# Side-chain changes in a minibinder against an Aeromonas tail fiber assembly protein

The binder covered a mixed surface of helices, short strands and loops on a tail fiber assembly protein from Aeromonas, where aromatic and aliphatic side chains lay alongside arginines. The 70-residue minibinder faced this surface mainly with two helices and the loop between them. All structures and effects on binding described here came from computation, and none was measured.

Target sequence: MKYLFDGFGFYPYAMRKRYEESGSWPESGVDVDEDTRNQFALSQPPSGKVLGKADDGNPAWVEPPPPSLEERKDMARGKRDAILNATSWVVERHRDELSTETTTTLTSLQFDELQSYRQQLRDWPAQPGWPDIDMPPAPDWLAELKK

Starting binder sequence: MTKEEIKILIKDFEAYLKGPGQMEFYLRQLINLLPGEEAKEIEKIYNSRSKKSKKSIRKILKKFFKKLLK

A model of the two together, with the target as the first chain:
Amino acid sequence: MKYLFDGFGFYPYAMRKRYEESGSWPESGVDVDEDTRNQFALSQPPSGKVLGKADDGNPAWVEPPPPSLEERKDMARGKRDAILNATSWVVERHRDELSTETTTTLTSLQFDELQSYRQQLRDWPAQPGWPDIDMPPAPDWLAELKK
Amino acid sequence: MTKEEIKILIKDFEAYLKGPGQMEFYLRQLINLLPGEEAKEIEKIYNSRSKKSKKSIRKILKKFFKKLLK
Repeated sequence: MKYLFDGFGFYPYAMRKRYEESGSWPESGVDVDEDTRNQFALSQPPSGKVLGKADDGNPAWVEPPPPSLEERKDMARGKRDAILNATSWVVERHRDELSTETTTTLTSLQFDELQSYRQQLRDWPAQPGWPDIDMPPAPDWLAELKK
Repeated sequence: MTKEEIKILIKDFEAYLKGPGQMEFYLRQLINLLPGEEAKEIEKIYNSRSKKSKKSIRKILKKFFKKLLK
């Protein structure tokens, strides 16, 4: 067996002494041959998979781990920001229509609902349990609106 | 570090320099394994890495290993 696999990478036994001198030889792992190392280190992962370890510690293509707390926060912010950005033109149009005394695209009730929804989105990160709580619900009519 | 050990490092890292994500792992291993001045050279490469510089990183590493074998 030419390599130690620690669940993350492959360490050549021929270099073990140097890794030990630097304090970086893994504390645990499984021994693998060169063919196994080449299969997992030199090949592109199958779609949607990453290098990981099987239950016996051998290398395998596995599902990506669940996202970290910080990754979940970033995803939640990204979803919120996308909605705020995608709906800003509706607010701008309504205000322009009022300012020029033209017939408005939204009723005043619809505009109030939109503004309340957008404010709930801005306040969402401040709610207890975020980012693991549901996003504020959109008004039913919003999905039917066309530019 | 012996010339045989350097040749093992070169063979291993040449195989691993093909993929985008694996370059960072192997640069860190070089920093851990090499003596102080050589490790500092690799650390500079690590700190300045980018997608566009992968071909140039490979070139720099080949020059570095050539120098190391002298």

Each design was made from the incumbent, meaning the best design up to that point, and compared with it. Changes always refer to binder residues.

## The connecting loop and its flanking helices

The first design combined E5D in helix 1 with Q22L in the loop, and it was predicted to be a winner for binding. Binder D5 kept the glutamate's salt bridge to target R18 and its contact with M15. Where Q22 had only grazed target A41, leucine rested against both A41 and L51, plausibly a better match for these nonpolar groups. Binder Y16 and G19 also gained hydrogen bonds to the target backbone, although Y16 left target L42. Neither change was isolated here, and both were carried forward.

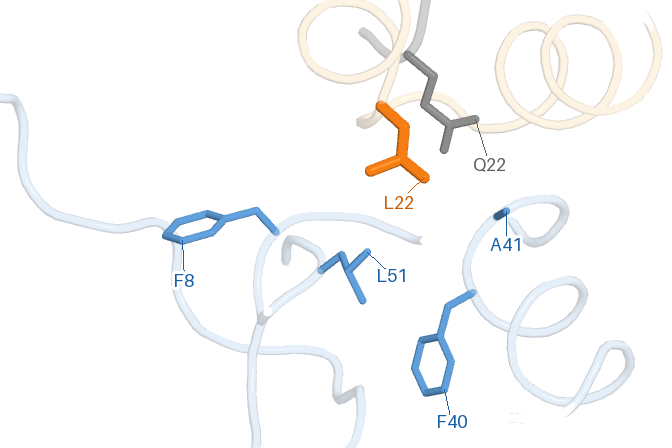
Q22L is shown with target F8, F40, A41 and L51, with the old side chain gray, the new one orange and target residues blue. Throughout, dashed lines are the polar contacts of just the one model drawn; the text goes by what most predictions agree on, which may be fewer bonds.

With P20K in the loop, recognition of the target was expected to deteriorate. Proline had lain against target Q44 and P45, whereas lysine reached only Q44, and binder F25 lost contact with target F10. The compact proline ring may have both fitted this spot and restrained the loop. Proline was retained.

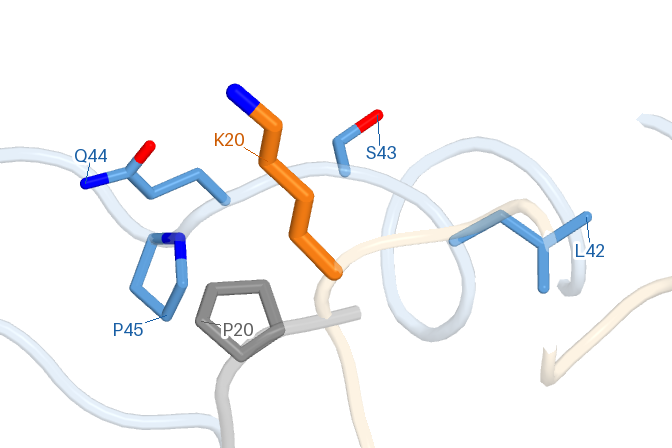
P20K is shown with target L42, S43, Q44 and P45.

The modelled effect of A15I in helix 1 together with L33I in helix 2 was to boost binding. Binder I15 extended alanine's contact with target L42 to R37 and N38, while I33 added target M15 to the R18 and Y19 that leucine had touched. Binder Q29 gained a hydrogen bond to the target F10 backbone, although the backbone bonds formed in the first design disappeared. Broader nonpolar coverage probably helped, but the credit could not be divided. This design became the incumbent.

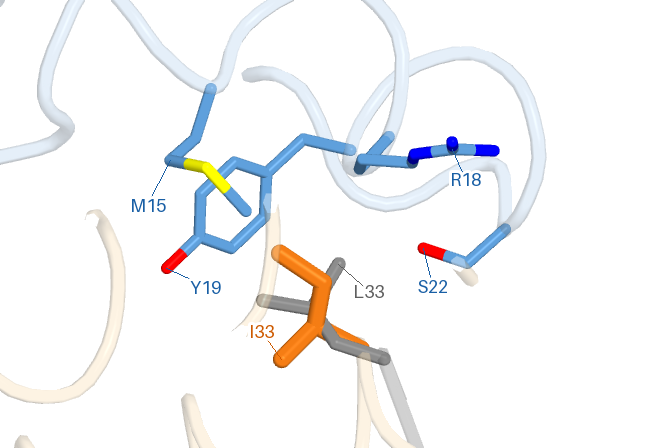
L33I is shown with target M15, R18, Y19 and S22.

## The helical faces

The Y16F variant, altered in helix 1, was predicted to bind the target worse and was set aside. Tyrosine had touched target A41, but phenylalanine made no lasting contact, and binder L22 also lost A41. Since only a hydroxyl was removed, that group may have helped to position the ring, although it had no hydrogen bond to the target in the incumbent.

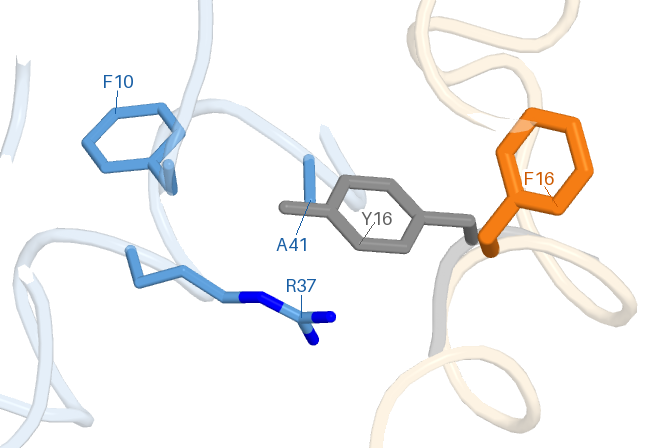
Y16F is shown with target F10, R37 and A41.

D5E and D12G, both in helix 1, amounted to a computed downgrade to binding and were not kept. Binder E5 made the same contacts as aspartate. In contrast, D12 had formed a hydrogen bond to target Y3 and a salt bridge to R37, and glycine left only a faint contact with R37. Loss of that carboxylate was the likelier cause, perhaps compounded by glycine's tendency to destabilize helices.

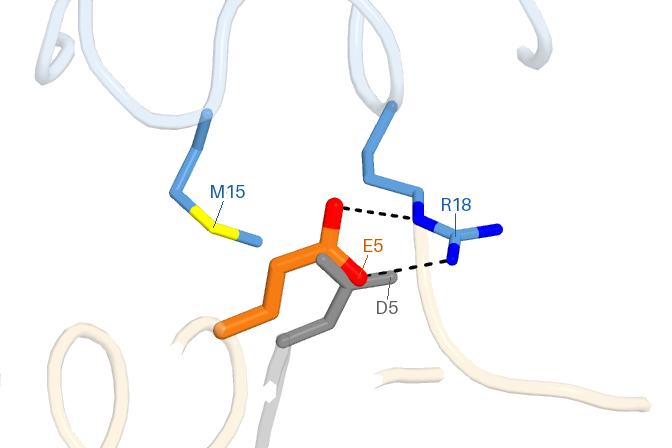
D5E is shown with target M15 and R18.

The model estimated that P20H in the loop, combined with I33W in helix 2, diminished binding. Binder P20, by then touching target L42, S43 and Q44, gave way to a histidine that met only Q44. Tryptophan stayed against target M15 and Y19 and made a backbone hydrogen bond with R18, but binder Q29 lost its bond to target F10. Either the loss of proline or the bulk of tryptophan could have been responsible, and the incumbent stood.

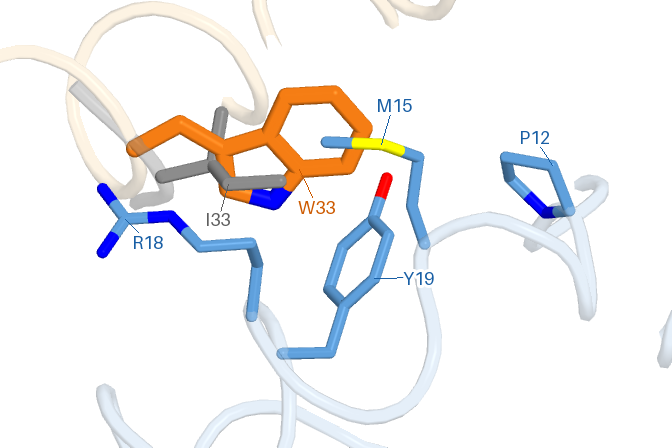
I33W is shown with target P12, M15, R18 and Y19.

F13L with Y16L, both in helix 1, was judged a heavy loser for predicted binding and was discarded. Binder F13 had made no persistent target contact, while Y16 had touched target A41. The variant could not be placed reliably on the target, so its contacts offered no explanation. Removing both aromatic rings might have disturbed the binder's own packing.

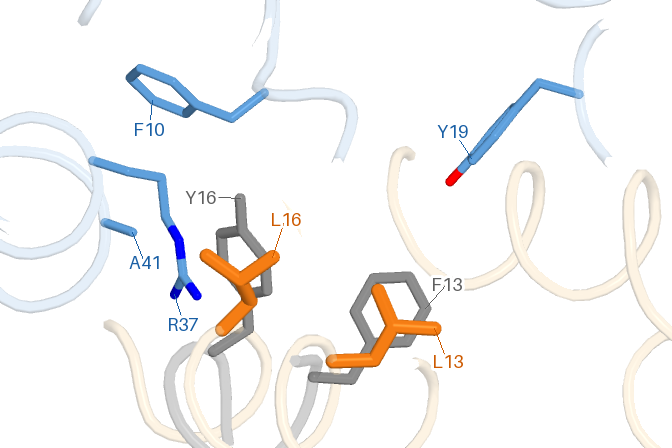
F13L and Y16L are shown with target F10, Y19, R37 and A41.

With D12E in helix 1, recognition was expected to continue essentially unaltered. Glutamate preserved the hydrogen bond to target Y3 and the salt bridge to R37, and its longer chain also reached P12, while binder F25 lost target F8. Either acid apparently met the polar needs of this site. The incumbent kept aspartate.

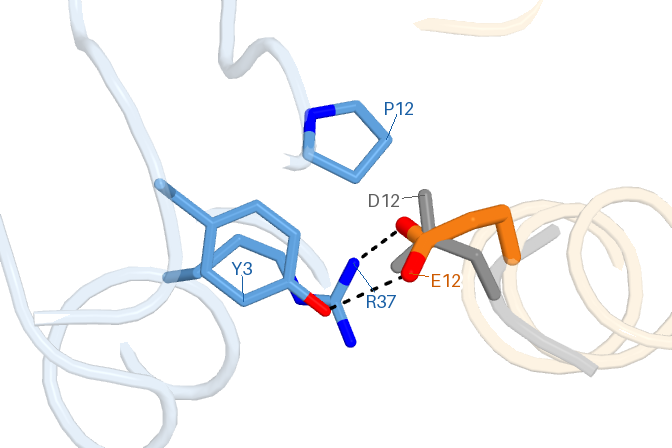
D12E is shown with target Y3, P12 and R37.

What Q29I did in helix 2, according to the model, was reduce binding. Glutamine had hydrogen-bonded to target Y19 and the F10 backbone. Isoleucine lay against target G9 and Y19 but has no side-chain donor or acceptor, which suggested that nonpolar contact could not replace those bonds. Glutamine was retained.

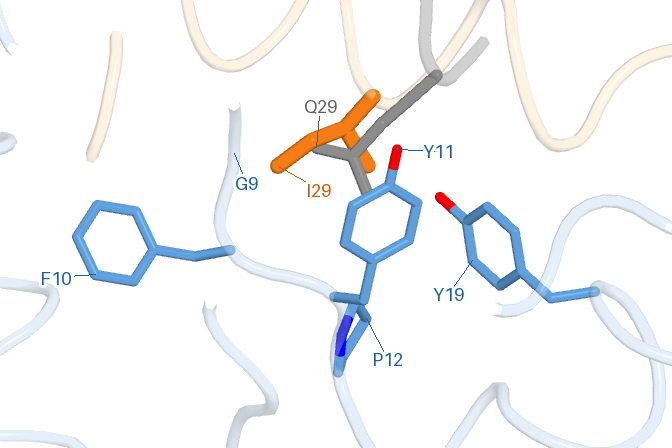
Q29I is shown with target G9, F10, Y11, P12 and Y19.

The L30I variant, also altered in helix 2, was predicted to bind the target better. Leucine had made no stable target contact, isoleucine merely brushed target Y19, and binder F25 lost target Y11. These contacts did not explain the gain, although a subtle adjustment of helix packing was possible. I30 was carried forward.

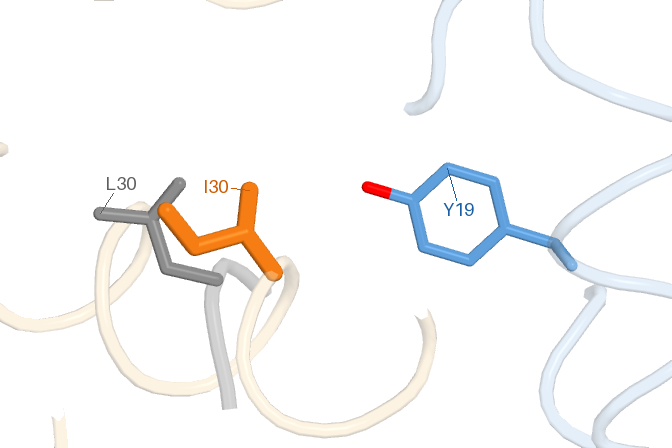
L30I is shown with target Y19.

## Helix 1 and the loop region

D12E in helix 1, now paired with G21S in the loop, represented a predicted upgrade to binding. Binder E12 again kept the bonds to target Y3 and R37 and reached P12. Serine touched target P45, whereas glycine had had no consistent partner, and it may also have stiffened the loop. The earlier neutral result for D12E pointed toward serine, but G21S was never tested alone and the background had changed. Both changes entered the incumbent.

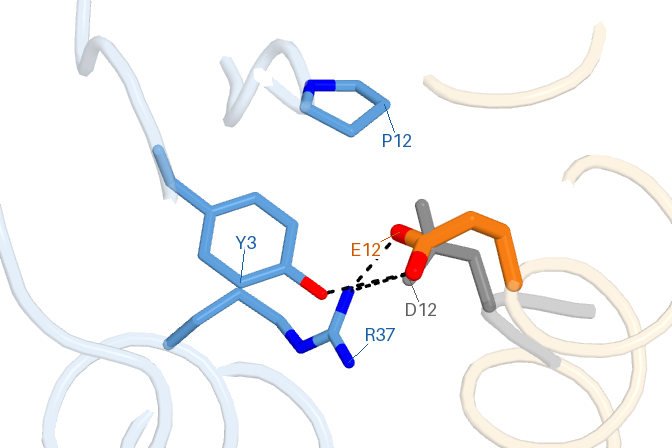
D12E is shown with target Y3, P12 and R37.

By the model's estimate, D5E with I15V in helix 1 did not appreciably change binding. Binder E5 maintained the contacts with target M15 and R18, and V15 still met target R37 and L42, although binder S21 lost target P45. A smaller branched side chain thus seemed adequate at position 15. Neither change was adopted.

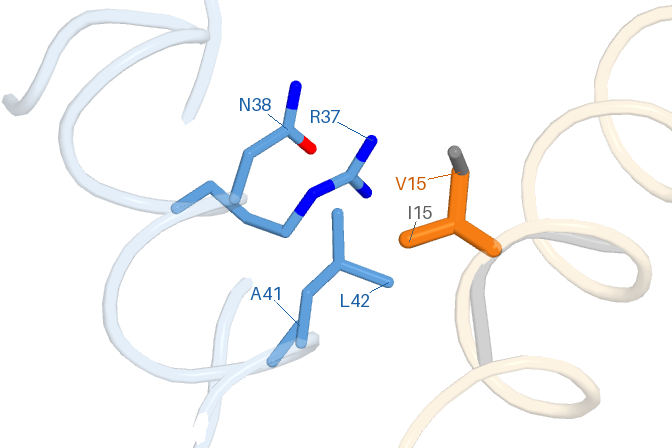
I15V is shown with target R37, N38, A41 and L42.

K18A at the end of helix 1, with L22K in the loop, was a clear loser, with far weaker predicted binding. Binder K18 had only skimmed target L42, and alanine made no regular contact. Lysine at position 22 gave up leucine's contacts with target A41 and L51, probably because a charged side chain suited that nonpolar patch poorly. Binder S21 and Y26 gained hydrogen bonds to the target backbone, but contacts elsewhere were lost. The changes were not separated, and both were dropped.

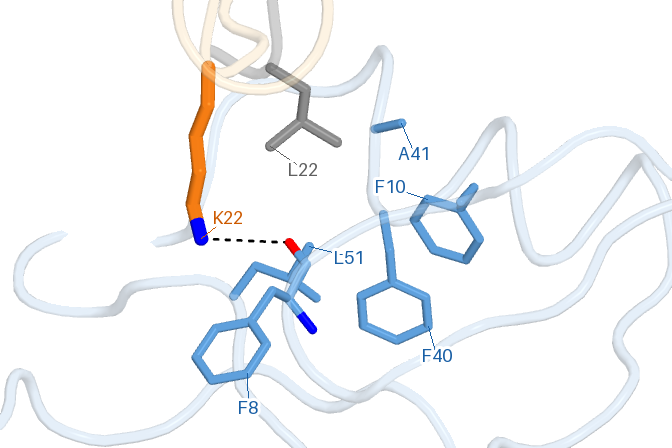
L22K is shown with target F8, F10, F40, A41 and L51.

When D5E was made alone in helix 1, recognition was expected to remain about the same. The salt bridge to target R18 and the contact with M15 persisted, while binder E12 and S21 lost target P12 and P45, respectively. This tolerance suggested that Q22L had driven the first design's gain and D12G the loss in the D5E, D12G pair, albeit in different backgrounds. Aspartate stayed.

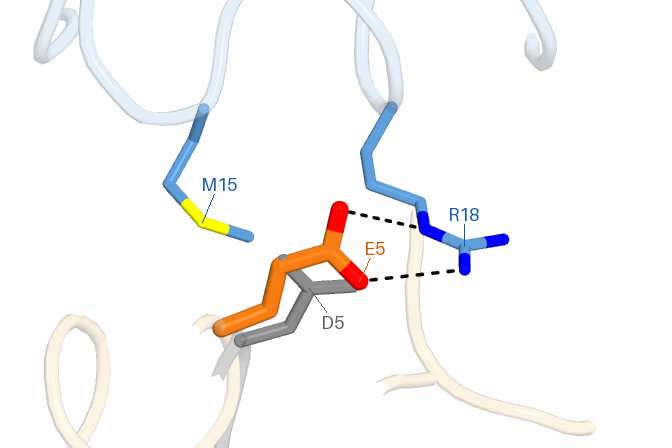
D5E is shown with target M15 and R18.

The computed effect of E12L with Y16W, both in helix 1, was to reduce binding sharply. No dependable bound arrangement emerged, so the new contacts were unknown. Leucine could not have reproduced glutamate's bonds to target Y3 and R37, and tryptophan may have been too large for tyrosine's place beside target A41. The incumbent was unchanged.

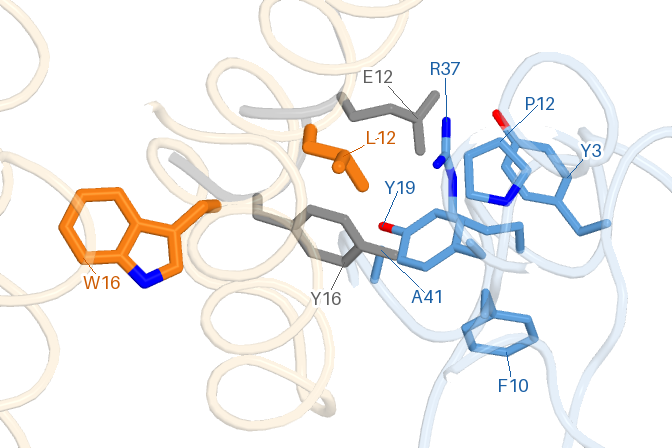
E12L and Y16W, laid onto the earlier design's pose, are shown with target Y3, F10, P12, Y19, R37 and A41.

The variant carrying S21T in the loop and I30W in helix 2 was predicted to bind the target far worse and was not adopted. Threonine touched target P45 as serine had, while tryptophan lost isoleucine's marginal contact with target Y19. Such small differences did not account for the size of the decline. The large ring may have crowded the binder's helices, but threonine could not be excluded as a cause.

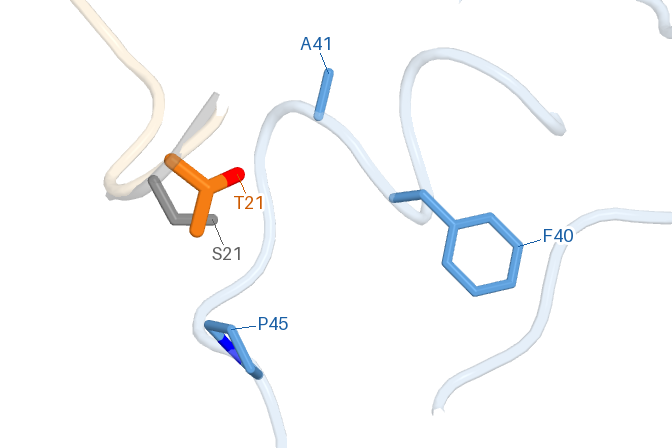
S21T is shown with target F40, A41 and P45.

## The interface as a whole

The best design overall carried E5D, D12E, A15I, G21S, Q22L, L30I and L33I. Its predicted binding was far better than that of the starting binder, and its interface was modelled with confidence.

Final binder sequence: MTKEDIKILIKEFEIYLKGPSLMEFYLRQIINILPGEEAKEIEKIYNSRSKKSKKSIRKILKKFFKKLLK

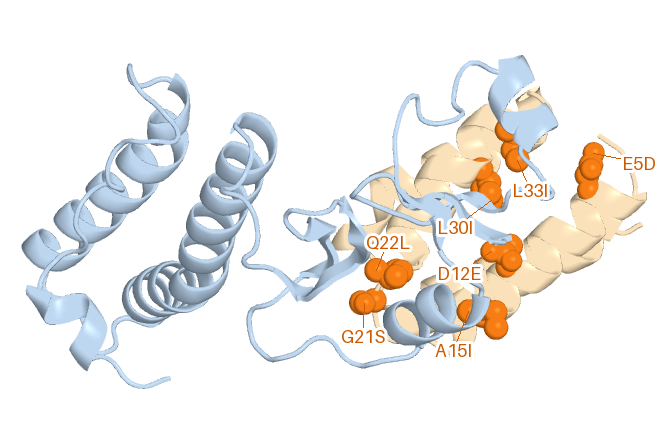
The whole final complex is shown with the target pale blue, the binder pale orange and the side chains that differ from the start as orange spheres.

The predictions favored a binder that combined specific polar bonds with moderately sized nonpolar groups. Either acid served at binder position 5, facing target R18, and at position 12, bridging target Y3 and R37. Glutamine was preferred at position 29, where it hydrogen-bonded to the target F10 backbone, and tyrosine at position 16, beside target A41.

The favored nonpolar contacts came from binder L22 against target A41 and L51, isoleucine or valine at position 15 against target R37 and L42, and I33 against target R18 and Y19. In the loop, the best design placed P20 and S21 along target L42 to P45. Isoleucine was preferred at position 30 despite its minimal contact. Binder I8, L9, F25 and N32 also contacted the target but were never varied.

The predictions argued against removing the acid at position 12, replacing Y16 or P20, putting isoleucine at position 29, or placing lysine at position 22. Every design that introduced tryptophan, at position 16, 30 or 33, also fared worse. Several of these cautions, including those on position 12, position 22 and tryptophan, rested on paired changes and remained inferences.